Engineer: The target is a serine/threonine protein kinase, possibly just one domain: MSPSWKQFGIKAEFVERVKVKMKNPATKERIKGLLEGITKYDLQDRAKVRKWAKTFAKILNEPLTETQEDQLVNFIIAQKIDPNNMLHLIKLYTMFR

The starting antibody Fv, numbered sequentially along each chain, is: VH: QVQLVQSGAEVKKPGSSVKVSCKASGGSFDDAIISWVRQAPGQGLEWMGWILPLFGMTNYAQKFQGRVIITADESSNTAYMELNSLKSEDTAVYYCAKLDFEFSDDDIYDYTSYFTIWGQGTMVTVSS VL: DIVLTQTPLSLPVSLGDQASISCRSSQSLQNSNGNKQLHWYLQKPGQSPKLLIYKVSNRASGVPDRFSGSGSGTDFTLKISRVEAEDLGVYFCSQSPHLDNFTFGAGTKLELK

Predicted structure:
Amino acid sequence: MSPSWKQFGIKAEFVERVKVKMKNPATKERIKGLLEGITKYDLQDRAKVRKWAKTFAKILNEPLTETQEDQLVNFIIAQKIDPNNMLHLIKLYTMFR
Amino acid sequence: QVQLVQSGAEVKKPGSSVKVSCKASGGSFDDAIISWVRQAPGQGLEWMGWILPLFGMTNYAQKFQGRVIITADESSNTAYMELNSLKSEDTAVYYCAKLDFEFSDDDIYDYTSYFTIWGQGTMVTVSS
Amino acid sequence: DIVLTQTPLSLPVSLGDQASISCRSSQSLQNSNGNKQLHWYLQKPGQSPKLLIYKVSNRASGVPDRFSGSGSGTDFTLKISRVEAEDLGVYFCSQSPHLDNFTFGAGTKLELK
């Protein structure tokens, strides 16, 4: 089955670079700090998700075009993520392996 | 094919601790949820906990909460299980195993999980 | 807590026999969406366990079709149509209704008469 993030136009090369950069413990801690306190309602707010995506990209030194921002926002909204639900986080993790 | 290779057998005294390693080879460790399961001699299997290395998430069986610490070092593709305050009842073979999840497209709660790849096991003997 | 009760605990057979192993759960393992949480593992002598059957009836990769699983609710069965020497060992049923609750049956030892 094709990964659902590819259907949103997200490139496999980008995903692999993110995975490699996330192995860095300091980068992980910065991303954890960024995600702290985010609610499921925040993750359905397109403006907030776009702002989060820009900050995430800056931390990872992965500049995004406006089209790439749109693709990430559309993907996140479609997942209907509840960050307090461990099953949602596991499912998200398994999409990217 | 991913393989899980564990550290060697250990003999420990009561009250001490043991740390068993589990190294993934032939594949990516970051794509795995690693679980620990033990088997006392002549007995069945007992789940201890799992780790999702990418998020640093762990989950422990209630019986072992407070005594077990599961960690991972992604750079070396190695997971660790540390069991503290050992007792003779902790004498067992300790396995690491890859925990796989299968999700439905329709419902996040329509999932299942099972252990697909097992390490060779590590005998830990606790005796005075 | 869910208890899995396997019967028999020991199953002596001759090669070529049909074998049947039961696993009974203290609570239903099938949710409202039909999600099946019952799995089977085989531990051959001196080896680690291996996944044999998942989701009640699905054979893991490389598992011969002489193995079949069935059941629903609280009653589950593993059958071997013709036992071969490589099938000897201990069979465990397992369930995982939650991320923090994995349980196993006590095991059924399949052994030669």

Analyst: Nothing here is measured; all structures and effects on binding are model predictions.

Engineer: True or false: H:Asp30Asn + H:Phe101Tyr + H:Phe103Leu would boost affinity.

Analyst: False; predicted affinity falls. Originally, H:Asp30 meets the target's Lys23 and Tyr93 (target residues take no prefix). In CDR-H3, H:Phe101 rests on Ile90, and H:Phe103 on Leu87, Ile90 and Lys91. The mutant has no reliable pose, and no single substitution can be blamed.

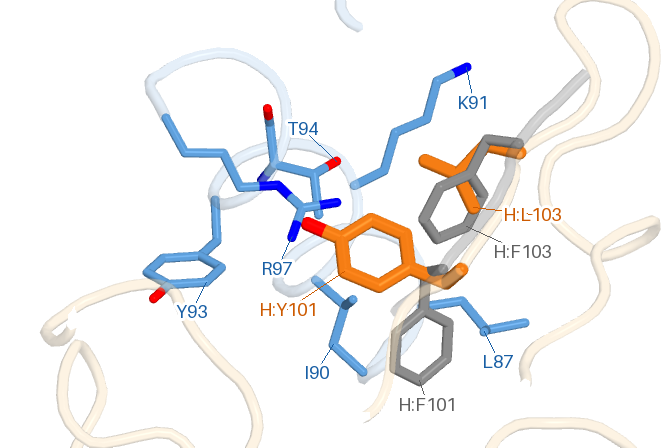
H:Phe101Tyr and H:Phe103Leu overlaid on the earlier pose near Leu87, Ile90 and Lys91, with old side chains gray, new ones orange and target residues blue. Only one of the repeated predictions is pictured each time, with dashes for its possible hydrogen bonds; the text counts only contacts that most of the models share.

Engineer: Is H:Asp31Lys + H:Phe101Arg + H:Tyr109Trp a gain-of-affinity combination?

Analyst: No, it sharply reduces predicted affinity. H:Asp31 originally pairs with Lys19, while H:Tyr109 hydrogen-bonds to Asn85 and lies against Leu87. Added positive charge near Lys19 and Arg97 may be repelled, but the new pose is uncertain.

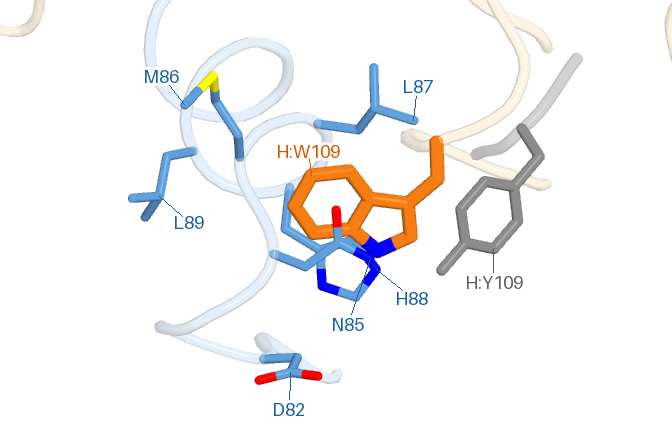
H:Tyr109Trp overlaid on the earlier pose near Asn85 and Leu87.

Engineer: Does the H:Tyr109Leu mutant hold on as well as the start?

Analyst: Yes, about as well in the model. Leucine loses the Asn85 hydrogen bond and only grazes Leu87, so those contacts seem dispensable here. The start remains the running best.

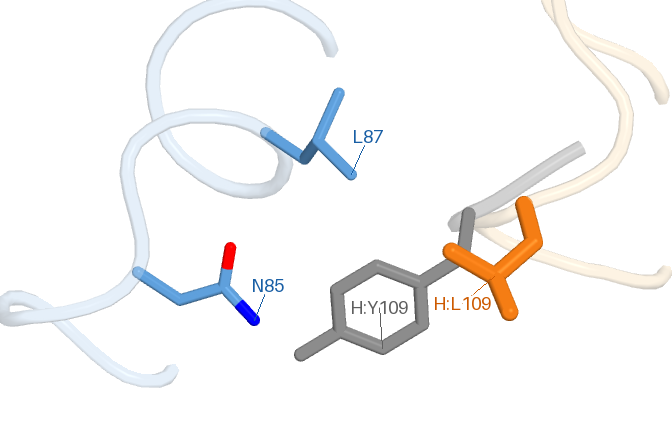
H:Tyr109Leu beside Asn85 and Leu87.

Engineer: Is binding preserved, improved or reduced following H:Phe103Ser?

Analyst: Reduced, by prediction. No dependable pose emerges, but small, polar serine probably cannot replace the ring's cover over Leu87, Ile90 and Lys91.

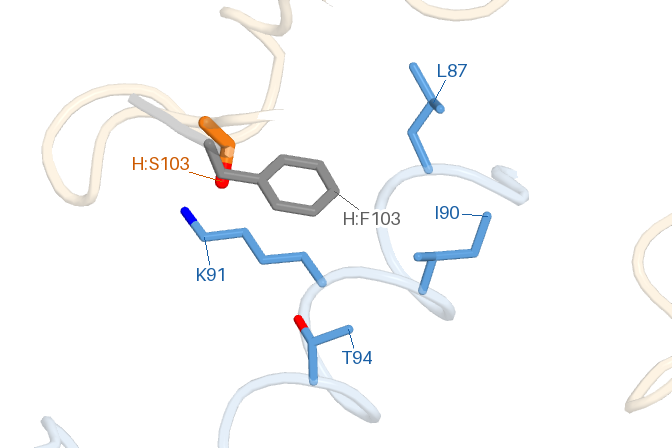
H:Phe103Ser with Leu87, Ile90, Lys91 and Thr94.

Engineer: True or false: H:Gly56Asp would raise affinity.

Analyst: True, computed affinity rises, making this the running best. The CDR-H2 glycine has no stable contact, whereas aspartate forms salt bridges with Lys28 and Lys32, a likely source of the gain. H:Leu52 and H:Met57 also settle against Ile90.

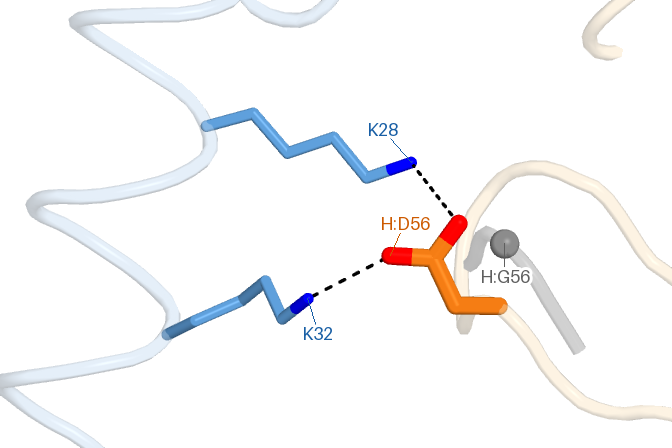
H:Gly56Asp beside Lys28 and Lys32.

Engineer: Is H:Tyr109Phe a gain-of-affinity substitution?

Analyst: No, it lowers modelled affinity. The ring stays on Leu87 without the Asn85 hydrogen bond. Leucine gives up that bond harmlessly in the earlier background, so the cause may lie elsewhere: H:Leu52 and H:Met57 leave Ile90, and H:Asp30 loses its backbone bond with Tyr93.

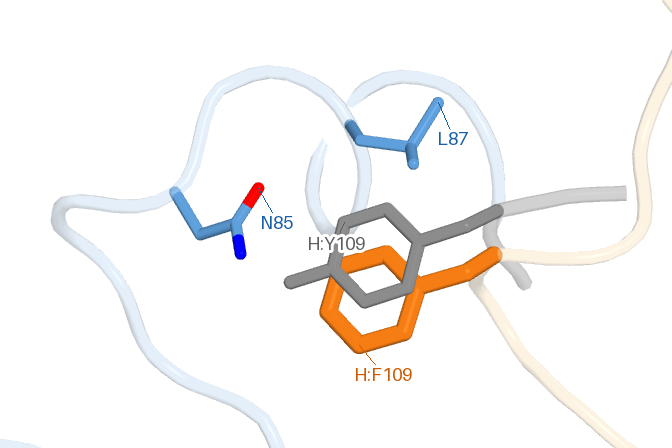
H:Tyr109Phe with Asn85 and Leu87.

Engineer: Does the H:Leu54Phe mutant grip as well as the running best?

Analyst: Yes, about equally in the prediction, and it is not kept. Either residue touches Met22 and Tyr93 and makes a backbone hydrogen bond with Lys28. H:Asp56 loses both salt bridges, so the contacts don't fully explain the tie.

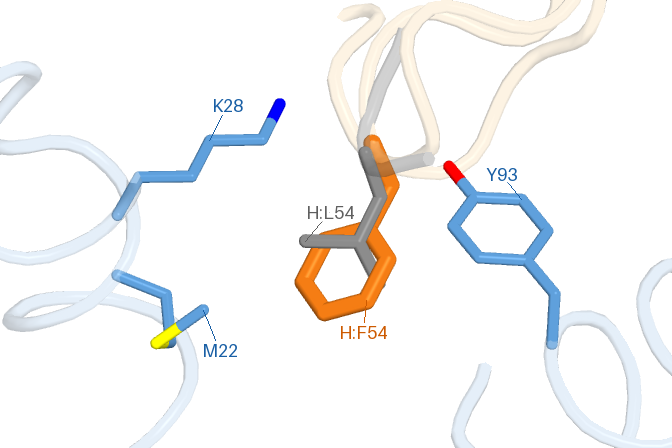
H:Leu54Phe among Met22, Lys28 and Tyr93.

Engineer: Is binding preserved, improved or reduced after H:Phe101Glu?

Analyst: Greatly reduced, the model says. Glutamate still touches Ile90, and adds Thr94 and a salt bridge with Arg97. However, CDR-H2 loses contacts with Ile90, Leu89 and Lys28. A charge against hydrophobic Ile90 plausibly costs more than the bridge repays.

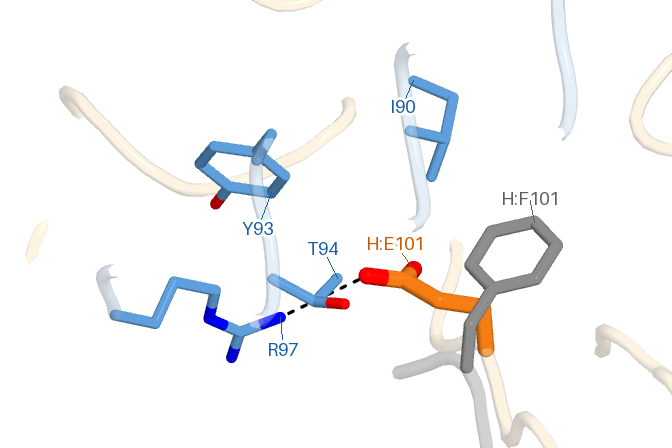
H:Phe101Glu near Ile90, Thr94 and Arg97.

Engineer: True or false: H:Asp31Leu + H:Ile108Val would increase affinity.

Analyst: True, predicted affinity goes up, and both join the running best. H:Leu31 keeps the backbone bond with Tyr93 but loses the Lys19 salt bridge. H:Val108 meets Leu87, His88 and Lys91 just as isoleucine does. H:Asp100 also loses its Arg97 bridge, so the contacts leave this gain unexplained.

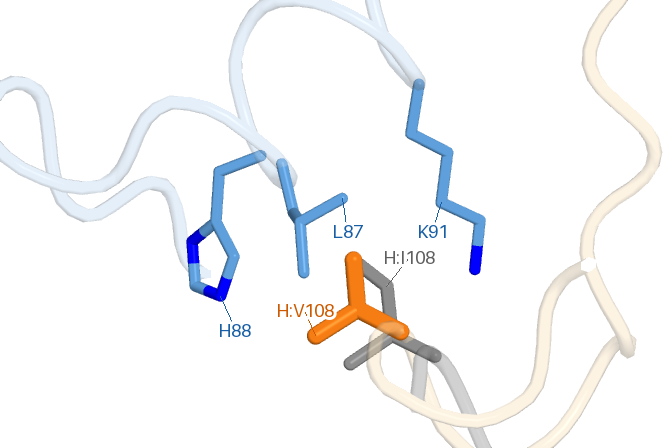
H:Ile108Val against Leu87, His88 and Lys91.

Engineer: Is H:Ala32Gly a gain-of-affinity substitution?

Analyst: Yes, computed affinity improves, and it is carried forward. Both residues merely brush Tyr93, but glycine's flexibility may let CDR-H1 resettle. H:Asp30 now bonds with Tyr93 in place of H:Leu31, H:Glu74 lies against Lys28, and H:Phe101 gains a backbone bond with Arg97.

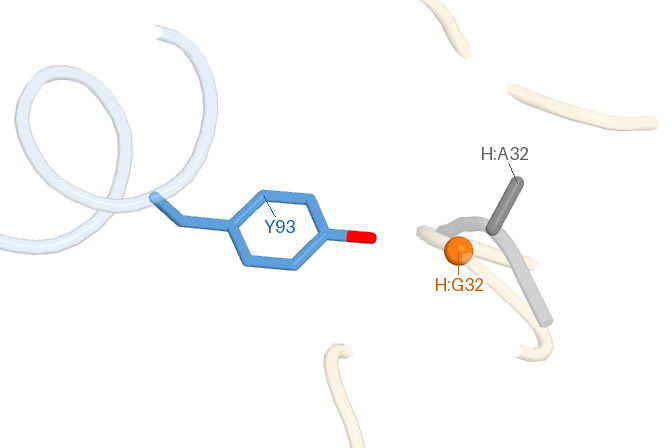
H:Ala32Gly next to Tyr93.

Engineer: Does the H:Phe103Asp mutant hold on as well as before?

Analyst: No, it is predicted to hold far less well. Aspartate abandons Leu87 and Ile90 and only skims Lys91 and Thr94, while H:Trp50 also leaves Ile90. Together with serine, this suggests the site needs nonpolar bulk, despite the nearby lysine.

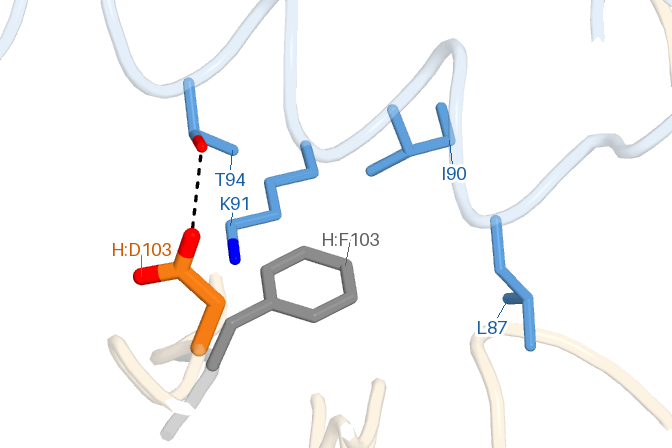
H:Phe103Asp with Leu87, Ile90, Lys91 and Thr94.

Engineer: Is binding preserved, improved or reduced with H:Met57Leu?

Analyst: Preserved, in the model. Leucine keeps Met86 and Leu89 but loses Ile90, while H:Phe55 picks up Tyr93. Either hydrophobic side chain seems adequate, and methionine stays.

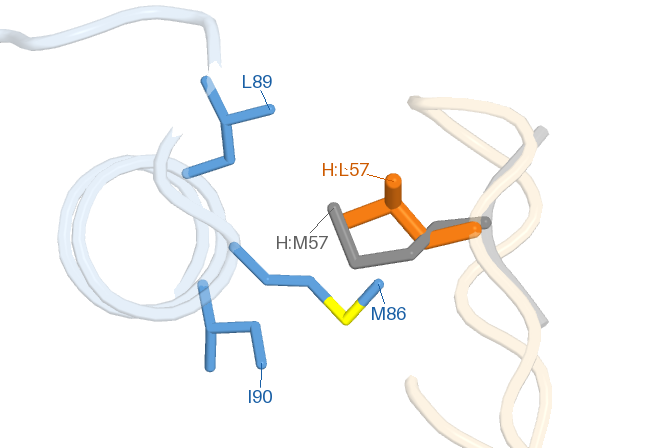
H:Met57Leu beside Met86, Leu89 and Ile90.

Engineer: True or false: H:Phe29Ser + H:Asp56Trp + H:Asp100Glu would boost affinity.

Analyst: True, modelled affinity climbs, giving a new running best. H:Ser29 gives up phenylalanine's contacts with Lys19 and Lys23. H:Trp56 trades salt bridges for packing against Lys28 and Lys32, whose long stems can accommodate a ring. The longer H:Glu100 bridges to Arg97, which aspartate scarcely reaches. H:Phe55 also gains Leu92 and Tyr93. Credit cannot be divided among the three.

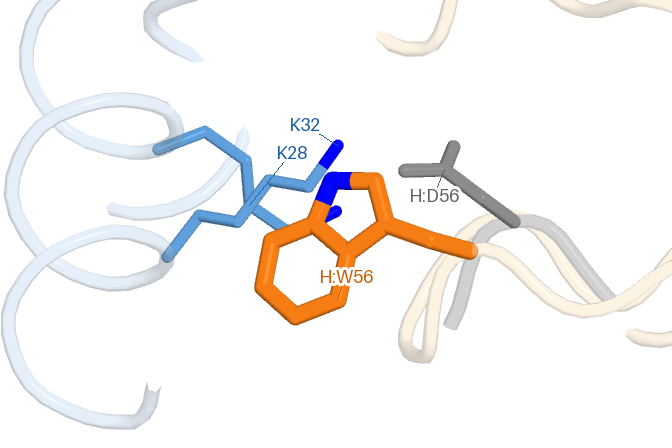
H:Asp56Trp with Lys28 and Lys32.

Engineer: Is H:Asp30Tyr + H:Phe55Ser a gain-of-affinity pair?

Analyst: No, predicted affinity drops steeply. H:Tyr30 lies against Lys19 and Lys23, where aspartate only grazes Lys23. H:Ser55, though, loses the phenylalanine's contacts with Leu89, Leu92 and Tyr93. Uncovering that hydrophobic patch is the likelier cause, although neither substitution appears alone.

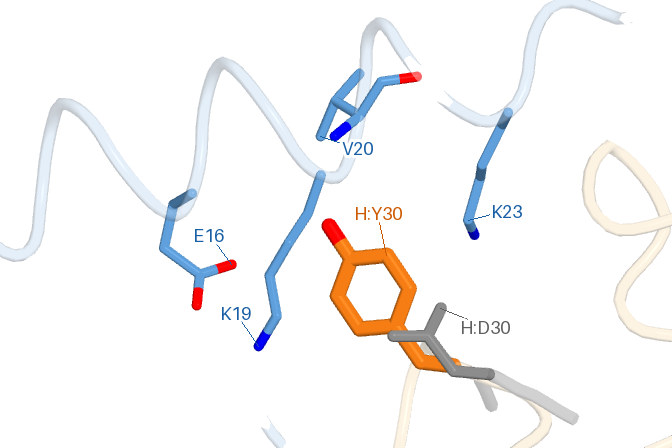
H:Asp30Tyr near Lys19 and Lys23.

Engineer: Does the H:Pro53Leu mutant hold on as well as the running best?

Analyst: No, its computed hold is weaker. Its own backbone bond with Lys28 survives, but H:Leu54's disappears and H:Leu52 leaves Ile90. Proline's rigidity may keep CDR-H2 in shape.

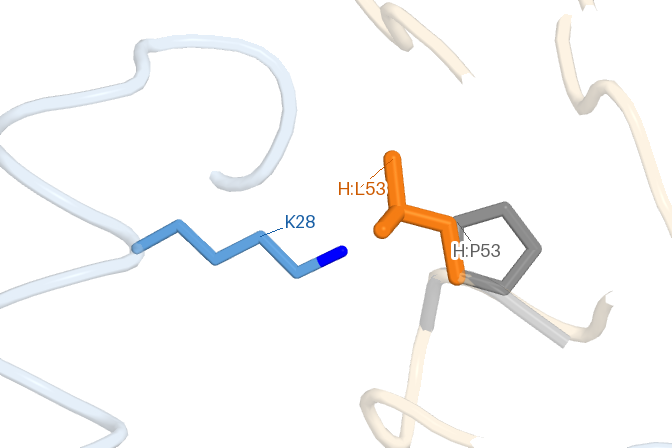
H:Pro53Leu beside Lys28.

Engineer: Is binding preserved, improved or reduced following H:Leu52Ile?

Analyst: Much reduced, by prediction. Both isomers touch Ile90 and Tyr93, yet H:Leu54 loses its Lys28 bond and H:Met57 loses Ile90. Branching closer to the backbone may distort the loop.

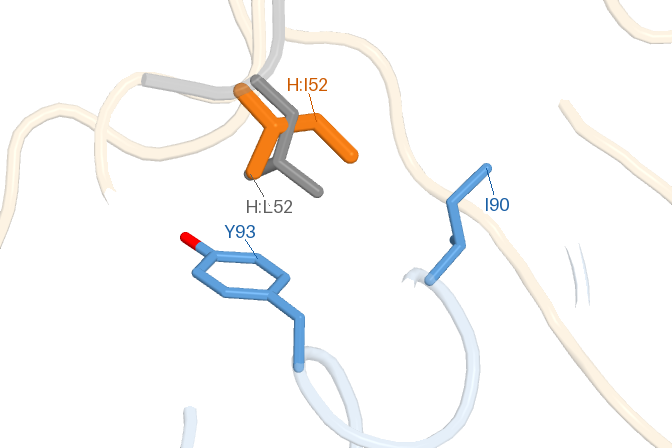
H:Leu52Ile against Ile90 and Tyr93.

Engineer: Which design is best overall?

Analyst: It carries H:Phe29Ser + H:Asp31Leu + H:Ala32Gly + H:Gly56Trp + H:Asp100Glu + H:Ile108Val, and is predicted to bind far better than the start, with a confidently modelled interface.

Its sequence is: VH: QVQLVQSGAEVKKPGSSVKVSCKASGGSSDLGIISWVRQAPGQGLEWMGWILPLFWMTNYAQKFQGRVIITADESSNTAYMELNSLKSEDTAVYYCAKLEFEFSDDDVYDYTSYFTIWGQGTMVTVSS VL: DIVLTQTPLSLPVSLGDQASISCRSSQSLQNSNGNKQLHWYLQKPGQSPKLLIYKVSNRASGVPDRFSGSGSGTDFTLKISRVEAEDLGVYFCSQSPHLDNFTFGAGTKLELK

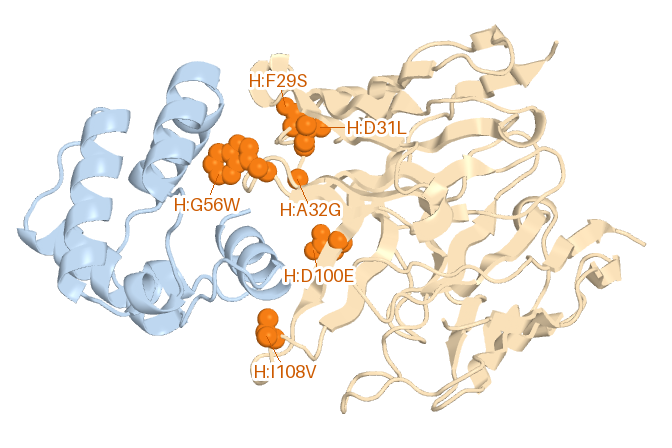
The whole final complex, with the target pale blue, the binder pale orange and side chains differing from the start as orange spheres.

Engineer: What does this target want from a binder?

Analyst: The predictions favor hydrophobic cover over the helical surface from Met86 to Thr94. H:Phe101 and H:Phe103 supply it from CDR-H3, and H:Trp50, H:Leu52, H:Phe55 and H:Met57 from CDR-H2, supported by H:Val108 and L:Leu99.

Around that patch, they favor aspartate or tryptophan at H:56 facing Lys28 and Lys32, and glycine at H:32; the best design also has H:Glu100 reaching Arg97. H:54 tolerates phenylalanine, H:57 leucine, and H:109 leucine but not phenylalanine.

They argue against charge at H:101, small polar residues at H:103 and probably H:55, and disturbing H:Leu52 or H:Pro53, where even a swap between isomers or a lost proline appears to unsettle the loop.